Target, the C-terminal domain of a bacterial CdiA tRNA nuclease: MSKKYEVVVKTDLIDSPHDHEMTAAVILAHHFKTNVIFLRPERKKTPDIEANGTKWEVKSPKGDGRKTIDNNLRTARKQSHNIVIDLRRAKLHQKKAEARIRYYLASGPHDIKRLKIITKARKIIDIL

Starting antibody Fv: VH: EVQLVQSGAEVKKPGASVKVSCEASGYNITDYAINWVRQATGQGPEWMGWMKVKTGVKGYAQKFQGRVTLTGDTSISTAYMELSSLRSEDTAVYYCARDLEPPGRFGFLGSDLWGRGTLVTVSS VL: DIVMTQSPSILSASVGDRVTITCRASQTVGDYLAWYQQKPAEAPKLLIYKASTLQSGVPSRFSGSGSGTEFTLTISSLQPDDFGIYYCQQLRRYPVNFGQGTKVEIK

Modelled complex:
């Protein structure tokens, strides 16, 4: 039996994460080798999850264009300096999505400190 | 037939732990969240927490956080609730229950299937 | 925590009476409310969910209404099989707690 890391939901019930977000959290918990917590929103912006004291914003783009990547990164930066891009639902090919993320990071100033990708094979890639 | 089959009654001393099992029969336990609810004699039900056995994702009532552990095993269609550091106030019937979910998202609409309950008695 | 308060605590009524049980929430729960019936030595049985949707297999004499903080369970013509304890449960915010119960006795 594999080591079990817990994913704990602390949102209100009506703000519960969707199934794809729950799955992303399970993947991250195994990667971080720690519990992952879905945070209850507060008055100020609140990142989606916390792991080992680090708060992450998780985006799960569904589109097939480079603007999809850019838009997800732009909105995620408003919530956290630590970003996960979950590509499991993206229509854009994974290699193109990875390339677009790297291009975005290289093309101008940004305040992103950490960026991880969840691949379609459910693996984690560290971009930053 | 569709049912939740719980483990039998338990007698425990203060400070011990108890683990109650809940086996889904006649449906796929991975399709629904399992809630845990207890009820002391003469009292209303008290919600303890929930778990999706498929993913291991769970939530706890704050009152029980740190003492309750929810687990599951999809290969035998079973959810478990373990309560540690038992006190006499923990004497109750413990239920597992399946919740109806809203279309297209996670949430609870109400528990449409209940186990018969497991009496846990904590006495010094 | 949202406090769920039921009234009355005990209700005595005759067969055929229209019975009304009220549930009040200390803050809005929208329509995320369920009603249960519990008979002695049994688990609760779901009657109504989403405040007003009748659960499959529940007699049509049961109905629910309300939203926000005030909810009502109505039994249009009380039957002998309807005695027991009735509970409301809010399902908007954790902990998804129950009211204290209303015991319905048949005279």

The site on the target ran from a strand (V7 to V9) through a loop (K10 to H18) into a helix bearing D19, M22, T23 and V26. Heavy-chain CDR-H2 lay along the strand and reached the helix, while CDR-H3 and light-chain CDR-L1 and CDR-L3 gathered around the loop. Numbering is sequential along each chain, not by an antibody scheme.

All structures and outcomes here were computed, and none was measured in an experiment. Each variant was built on the best design so far, called the template, and compared with it.

Heavy-chain W50F was predicted to make the binder far inferior to the template. This CDR-H2 tryptophan had rested against target V9, and with phenylalanine the complex could not be modelled reliably. Phenylalanine is also aromatic, but it is smaller and lacks the indole NH, so the position probably needed more than just a ring.

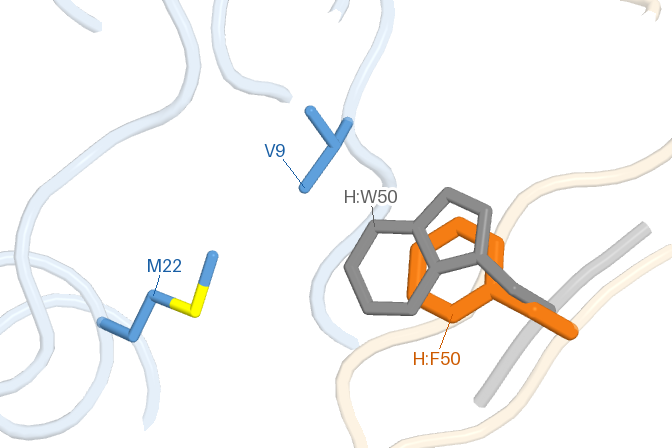
Heavy-chain W50F near target V9 and M22, with the old side chain in gray, the new one in orange and target residues in blue. These views use one predicted model apiece and draw its polar contacts as dashes; the text follows the consensus of the predictions, so the two can differ.

With heavy-chain F106L, predicted affinity fell below the template's. The phenylalanine, in CDR-H3, had lain against target S16 and M22, spanning loop and helix. The leucine variant gave no dependable binding geometry. Leucine is hydrophobic too, but its branched shape may have been a poor substitute for a flat ring.

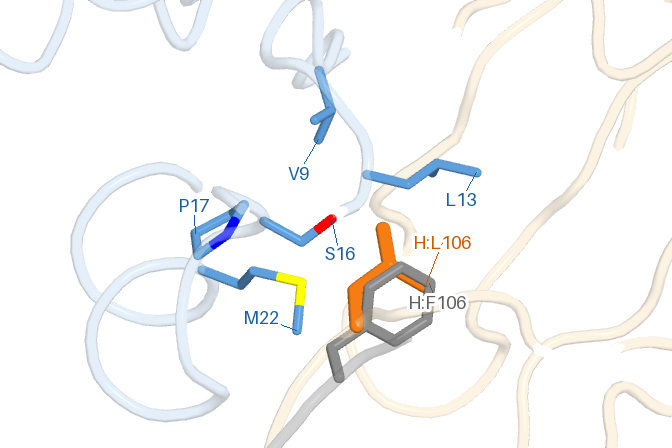
Heavy-chain F106L with target V9, L13, S16, P17 and M22.

Light-chain Y94L was likely a setback in predicted binding. From CDR-L3, the tyrosine had covered target T11, D12 and L13, whereas the variant's placement was uncertain. Leucine is shorter and has no polar tip, which may have suited this partly polar stretch of loop less well.

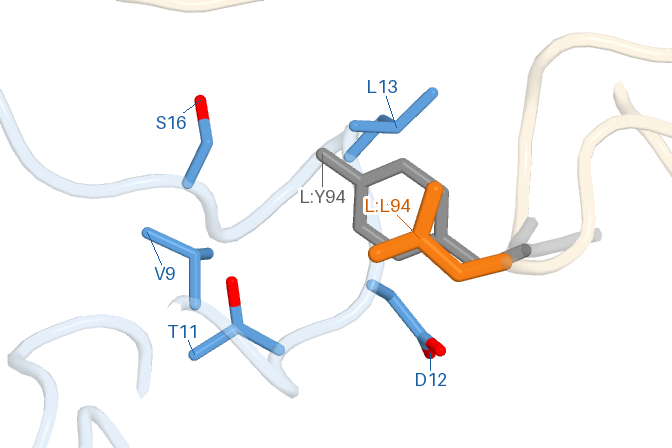
Light-chain Y94L with target V9, T11, D12, L13 and S16.

For light-chain R92Y, the computed verdict was neutral. The CDR-L3 arginine had leaned on target I14 and formed a backbone-to-backbone hydrogen bond with L13. Tyrosine kept the packing and made its backbone bond with I14 instead. These interactions need no positive charge, which may explain the tolerance. The template kept R92.

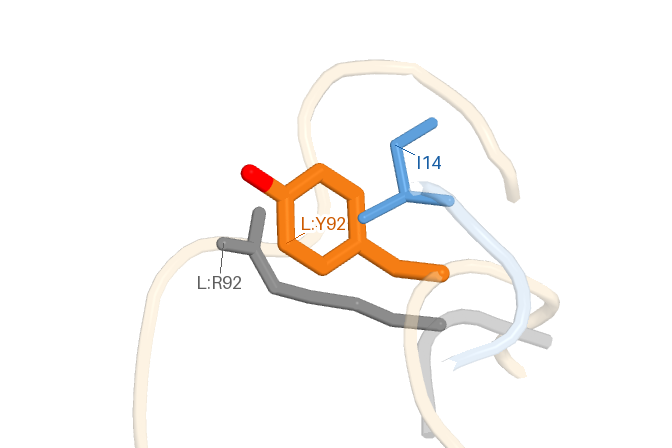
Light-chain R92Y beside target I14.

Heavy-chain R105G left the binder far inferior to the template in predicted binding. This CDR-H3 arginine had only grazed target L13, I14 and H18, yet without it no reliable complex emerged. Such light contacts did not explain so large a loss. Glycine may have made CDR-H3 too flexible, or the arginine may have helped hold its shape.

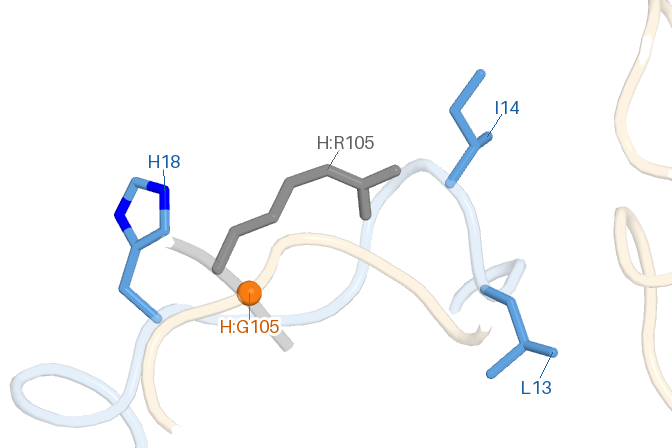
Heavy-chain R105G with target L13, I14 and H18.

Predicted affinity dropped sharply with heavy-chain F106Y. The mutation added only a hydroxyl to the ring that met target S16 and M22, but the binder could no longer be placed with confidence. A hydroxyl needs both room and a hydrogen-bonding partner, and may have lacked one or the other. Together with F106L, this suggested a space closely fitted to phenylalanine.

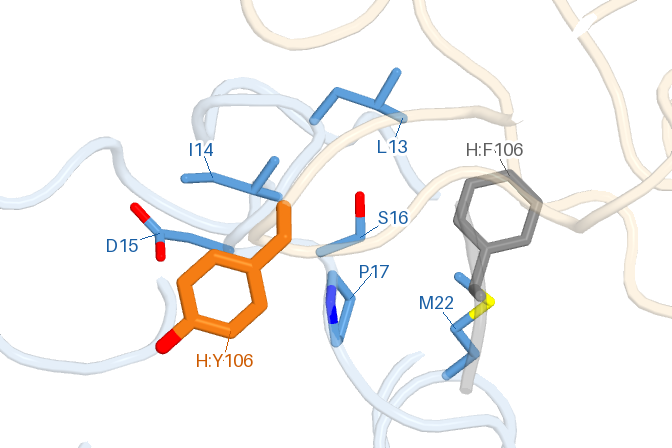
Heavy-chain F106Y, laid onto the earlier design's pose, with target L13, I14, D15, S16, P17 and M22.

Heavy-chain R105N was a predicted setback. Asparagine replaced the arginine that skimmed target L13, I14 and H18, and the binding geometry was again unresolved. The loss was milder than with glycine, so added flexibility was probably not the whole story. Arginine's length or charge, absent from both variants, seemed to matter.

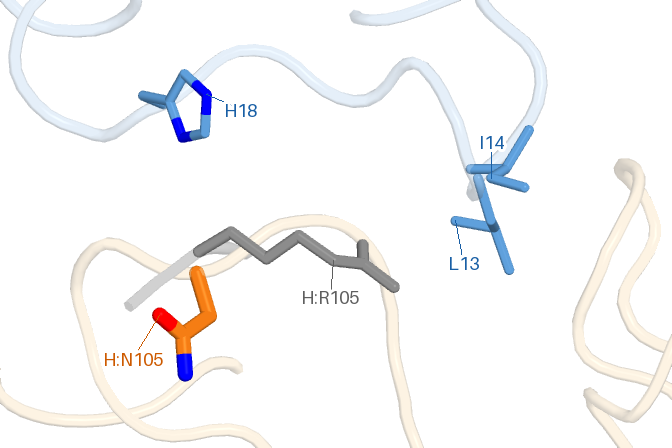
Heavy-chain R105N with target L13, I14 and H18.

The computed verdict on heavy-chain G59I was a large loss. This CDR-H2 glycine had sat just within reach of target V9, and isoleucine yielded no trustworthy model of the complex. Its neighbour, heavy-chain K58, paired backbone to backbone with target V7 and V9. A bulky, branched side chain may have prevented the close approach that such pairing requires.

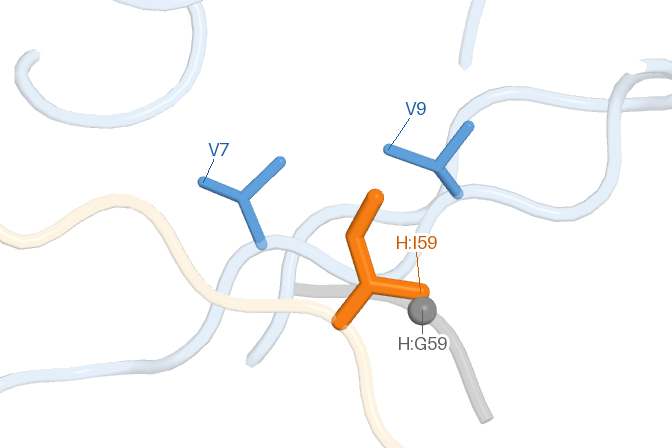
Heavy-chain G59I beside target V7 and V9.

Heavy-chain G107N was predicted to make the binder superior to the template. The CDR-H3 glycine had brushed target L13, and asparagine brushed I14 as well. That small difference hardly accounted for the gain. Asparagine can adopt some of the backbone conformations that glycine favors while being less flexible, so it may have steadied CDR-H3. This variant became the template.

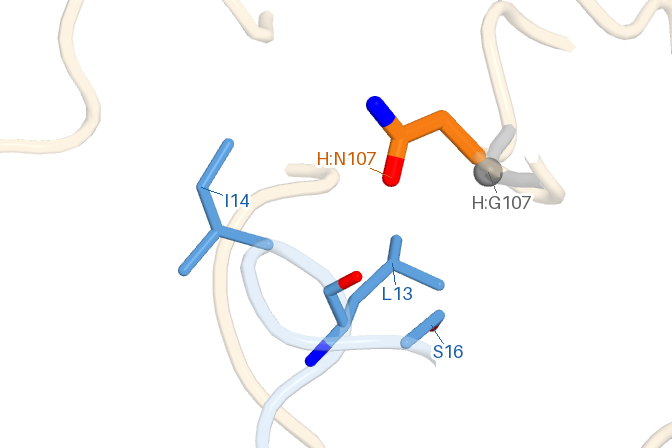
Heavy-chain G107N with target L13, I14 and S16.

Predicted affinity improved over the new template with light-chain V96S. At this CDR-L3 position, valine and serine each made only glancing contact with target L13. The differences appeared elsewhere, as heavy-chain W50 and K52 gained packing against target M22. The smaller side chain perhaps let the whole Fv settle more closely. The mutation was carried forward alongside heavy-chain G107N.

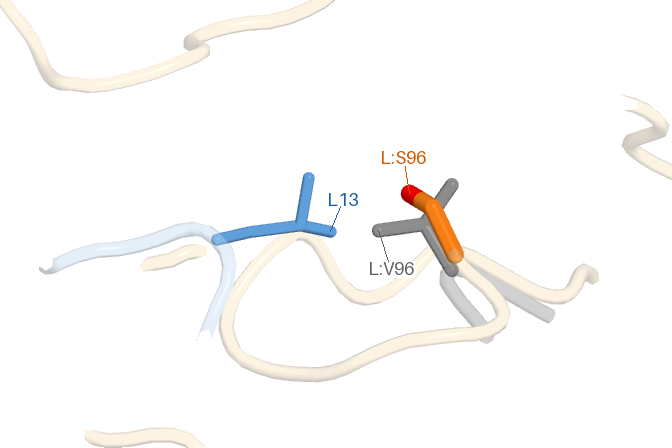
Light-chain V96S beside target L13.

Heavy-chain T55L was likely a wash for predicted binding. The CDR-H2 threonine had hovered near M22, T23 and V26 on the target's helix, and leucine made firmer contact with M22. That methionine was already attended by several heavy-chain residues, so further cover may have added little. The template was unchanged.

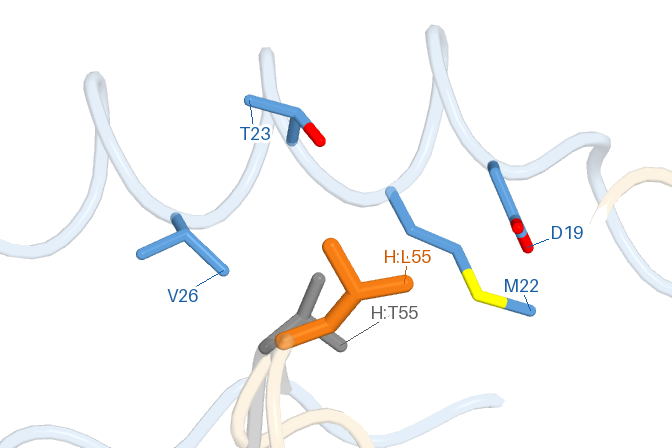
Heavy-chain T55L with target D19, M22, T23 and V26.

For heavy-chain G56N, the computed verdict was a loss. The CDR-H2 glycine had scarcely met target V7. Asparagine hydrogen-bonded to the backbone of target Y5, and its own backbone bonded with that of V7, but light-chain Y94 lost its packing against target D12. The new bonds may have come at the price of shifting the Fv, a reminder to inspect the whole interface after a local change.

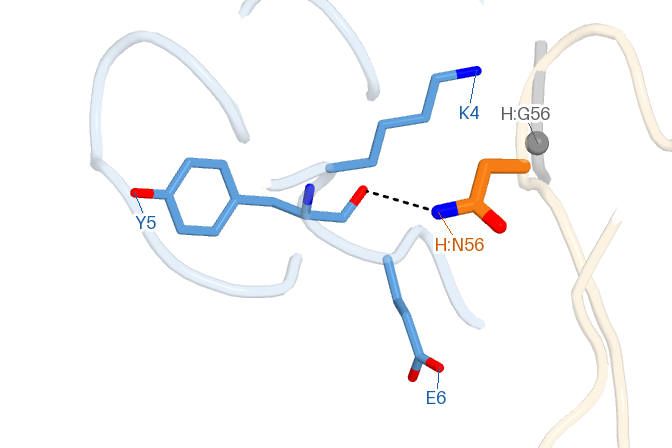
Heavy-chain G56N with target K4, Y5 and E6.

Heavy-chain V57A made the binder far inferior to the template, by prediction. The CDR-H2 valine had bridged target V7 on the strand and M22 on the helix, whereas alanine reached only M22. Heavy-chain K52 also lost its packing with target M22, as did heavy-chain Y60 with target V8. The valine apparently filled a hydrophobic gap and helped seat its neighbours.

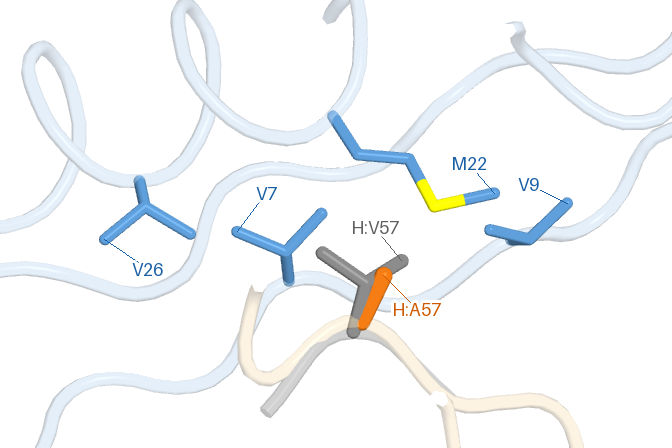
Heavy-chain V57A with target V7, V9, M22 and V26.

With light-chain Y94R, predicted affinity rose above the template's. Tyrosine had lain across target T11, D12 and L13. Arginine instead ran alongside target K10 and hydrogen-bonded to the backbone of K10 and T11, while its own backbone bonded to D12. Heavy-chain W47 and light-chain S96 also closed in on target L13. Unlike the leucine tried earlier, arginine offered reach and hydrogen-bond donors, which probably suited the loop's exposed carbonyl groups. This variant became the template.

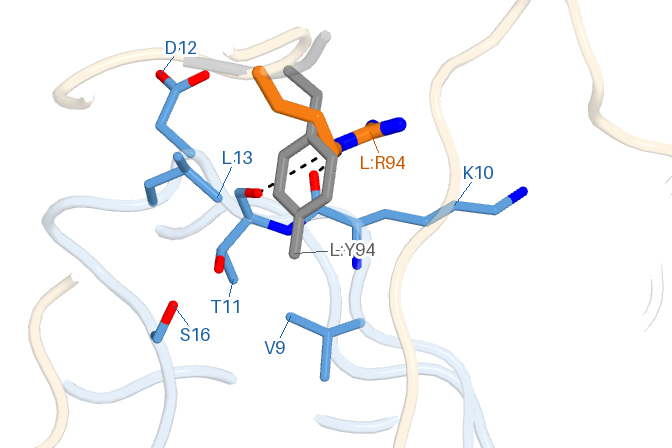
Light-chain Y94R with target V9, K10, T11, D12, L13 and S16.

Heavy-chain T55L, tried on this updated template, was again a predicted wash. Where threonine had lightly met target M22, T23 and V26, leucine now pressed against both D19 and M22. Extra contact with the helix had brought no clear benefit in either background, and the mutation was not kept.

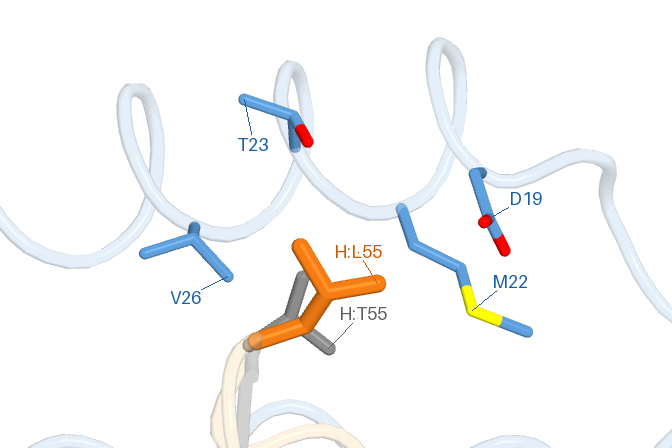
Heavy-chain T55L on the updated template, with target D19, M22, T23 and V26.

The best design overall combined heavy-chain G107N with light-chain V96S+Y94R. It was predicted to bind far better than the starting Fv, and its interface was modelled with confidence.

Final Fv: VH: EVQLVQSGAEVKKPGASVKVSCEASGYNITDYAINWVRQATGQGPEWMGWMKVKTGVKGYAQKFQGRVTLTGDTSISTAYMELSSLRSEDTAVYYCARDLEPPGRFNFLGSDLWGRGTLVTVSS VL: DIVMTQSPSILSASVGDRVTITCRASQTVGDYLAWYQQKPAEAPKLLIYKASTLQSGVPSRFSGSGSGTEFTLTISSLQPDDFGIYYCQQLRRRPSNFGQGTKVEIK

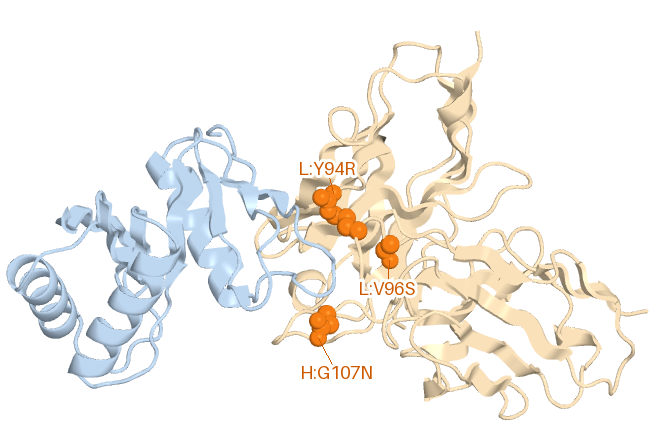
The whole final complex, with the target in pale blue, the binder in pale orange and the side chains that differ from the start as orange spheres.

On the target's strand and helix, the predictions favored closely fitted hydrophobic side chains: heavy-chain W50 against V9 and M22, V57 between V7 and M22, and F106 against S16 and M22. Heavy-chain G59 appeared to leave room for the backbone pairing of K58 with the strand. Salt bridges flanked this core, from heavy-chain K58 to target E6 and from heavy-chain K52 to target D19, though neither lysine was mutated to test its worth.

Along the target's loop, the predictions favored a long hydrogen-bond donor at light-chain 94, a small serine at light-chain 96, and arginine and asparagine at heavy-chain 105 and 107. Target L13 was enclosed by heavy-chain W47 and F108 and light-chain S96. Target I14 met light-chain Y32 and R92, and target D12 formed a salt bridge with light-chain R93. Light-chain 92 tolerated tyrosine and heavy-chain 55 tolerated leucine, without predicted gain.

The predictions argued against shrinking heavy-chain W50, V57 or R105, replacing heavy-chain F106 even with a close relative, adding bulk at heavy-chain G56 or G59, and putting a shorter, purely hydrophobic residue at light-chain 94. They favored leaving the hydrophobic core intact and refining the residues that face the target's loop.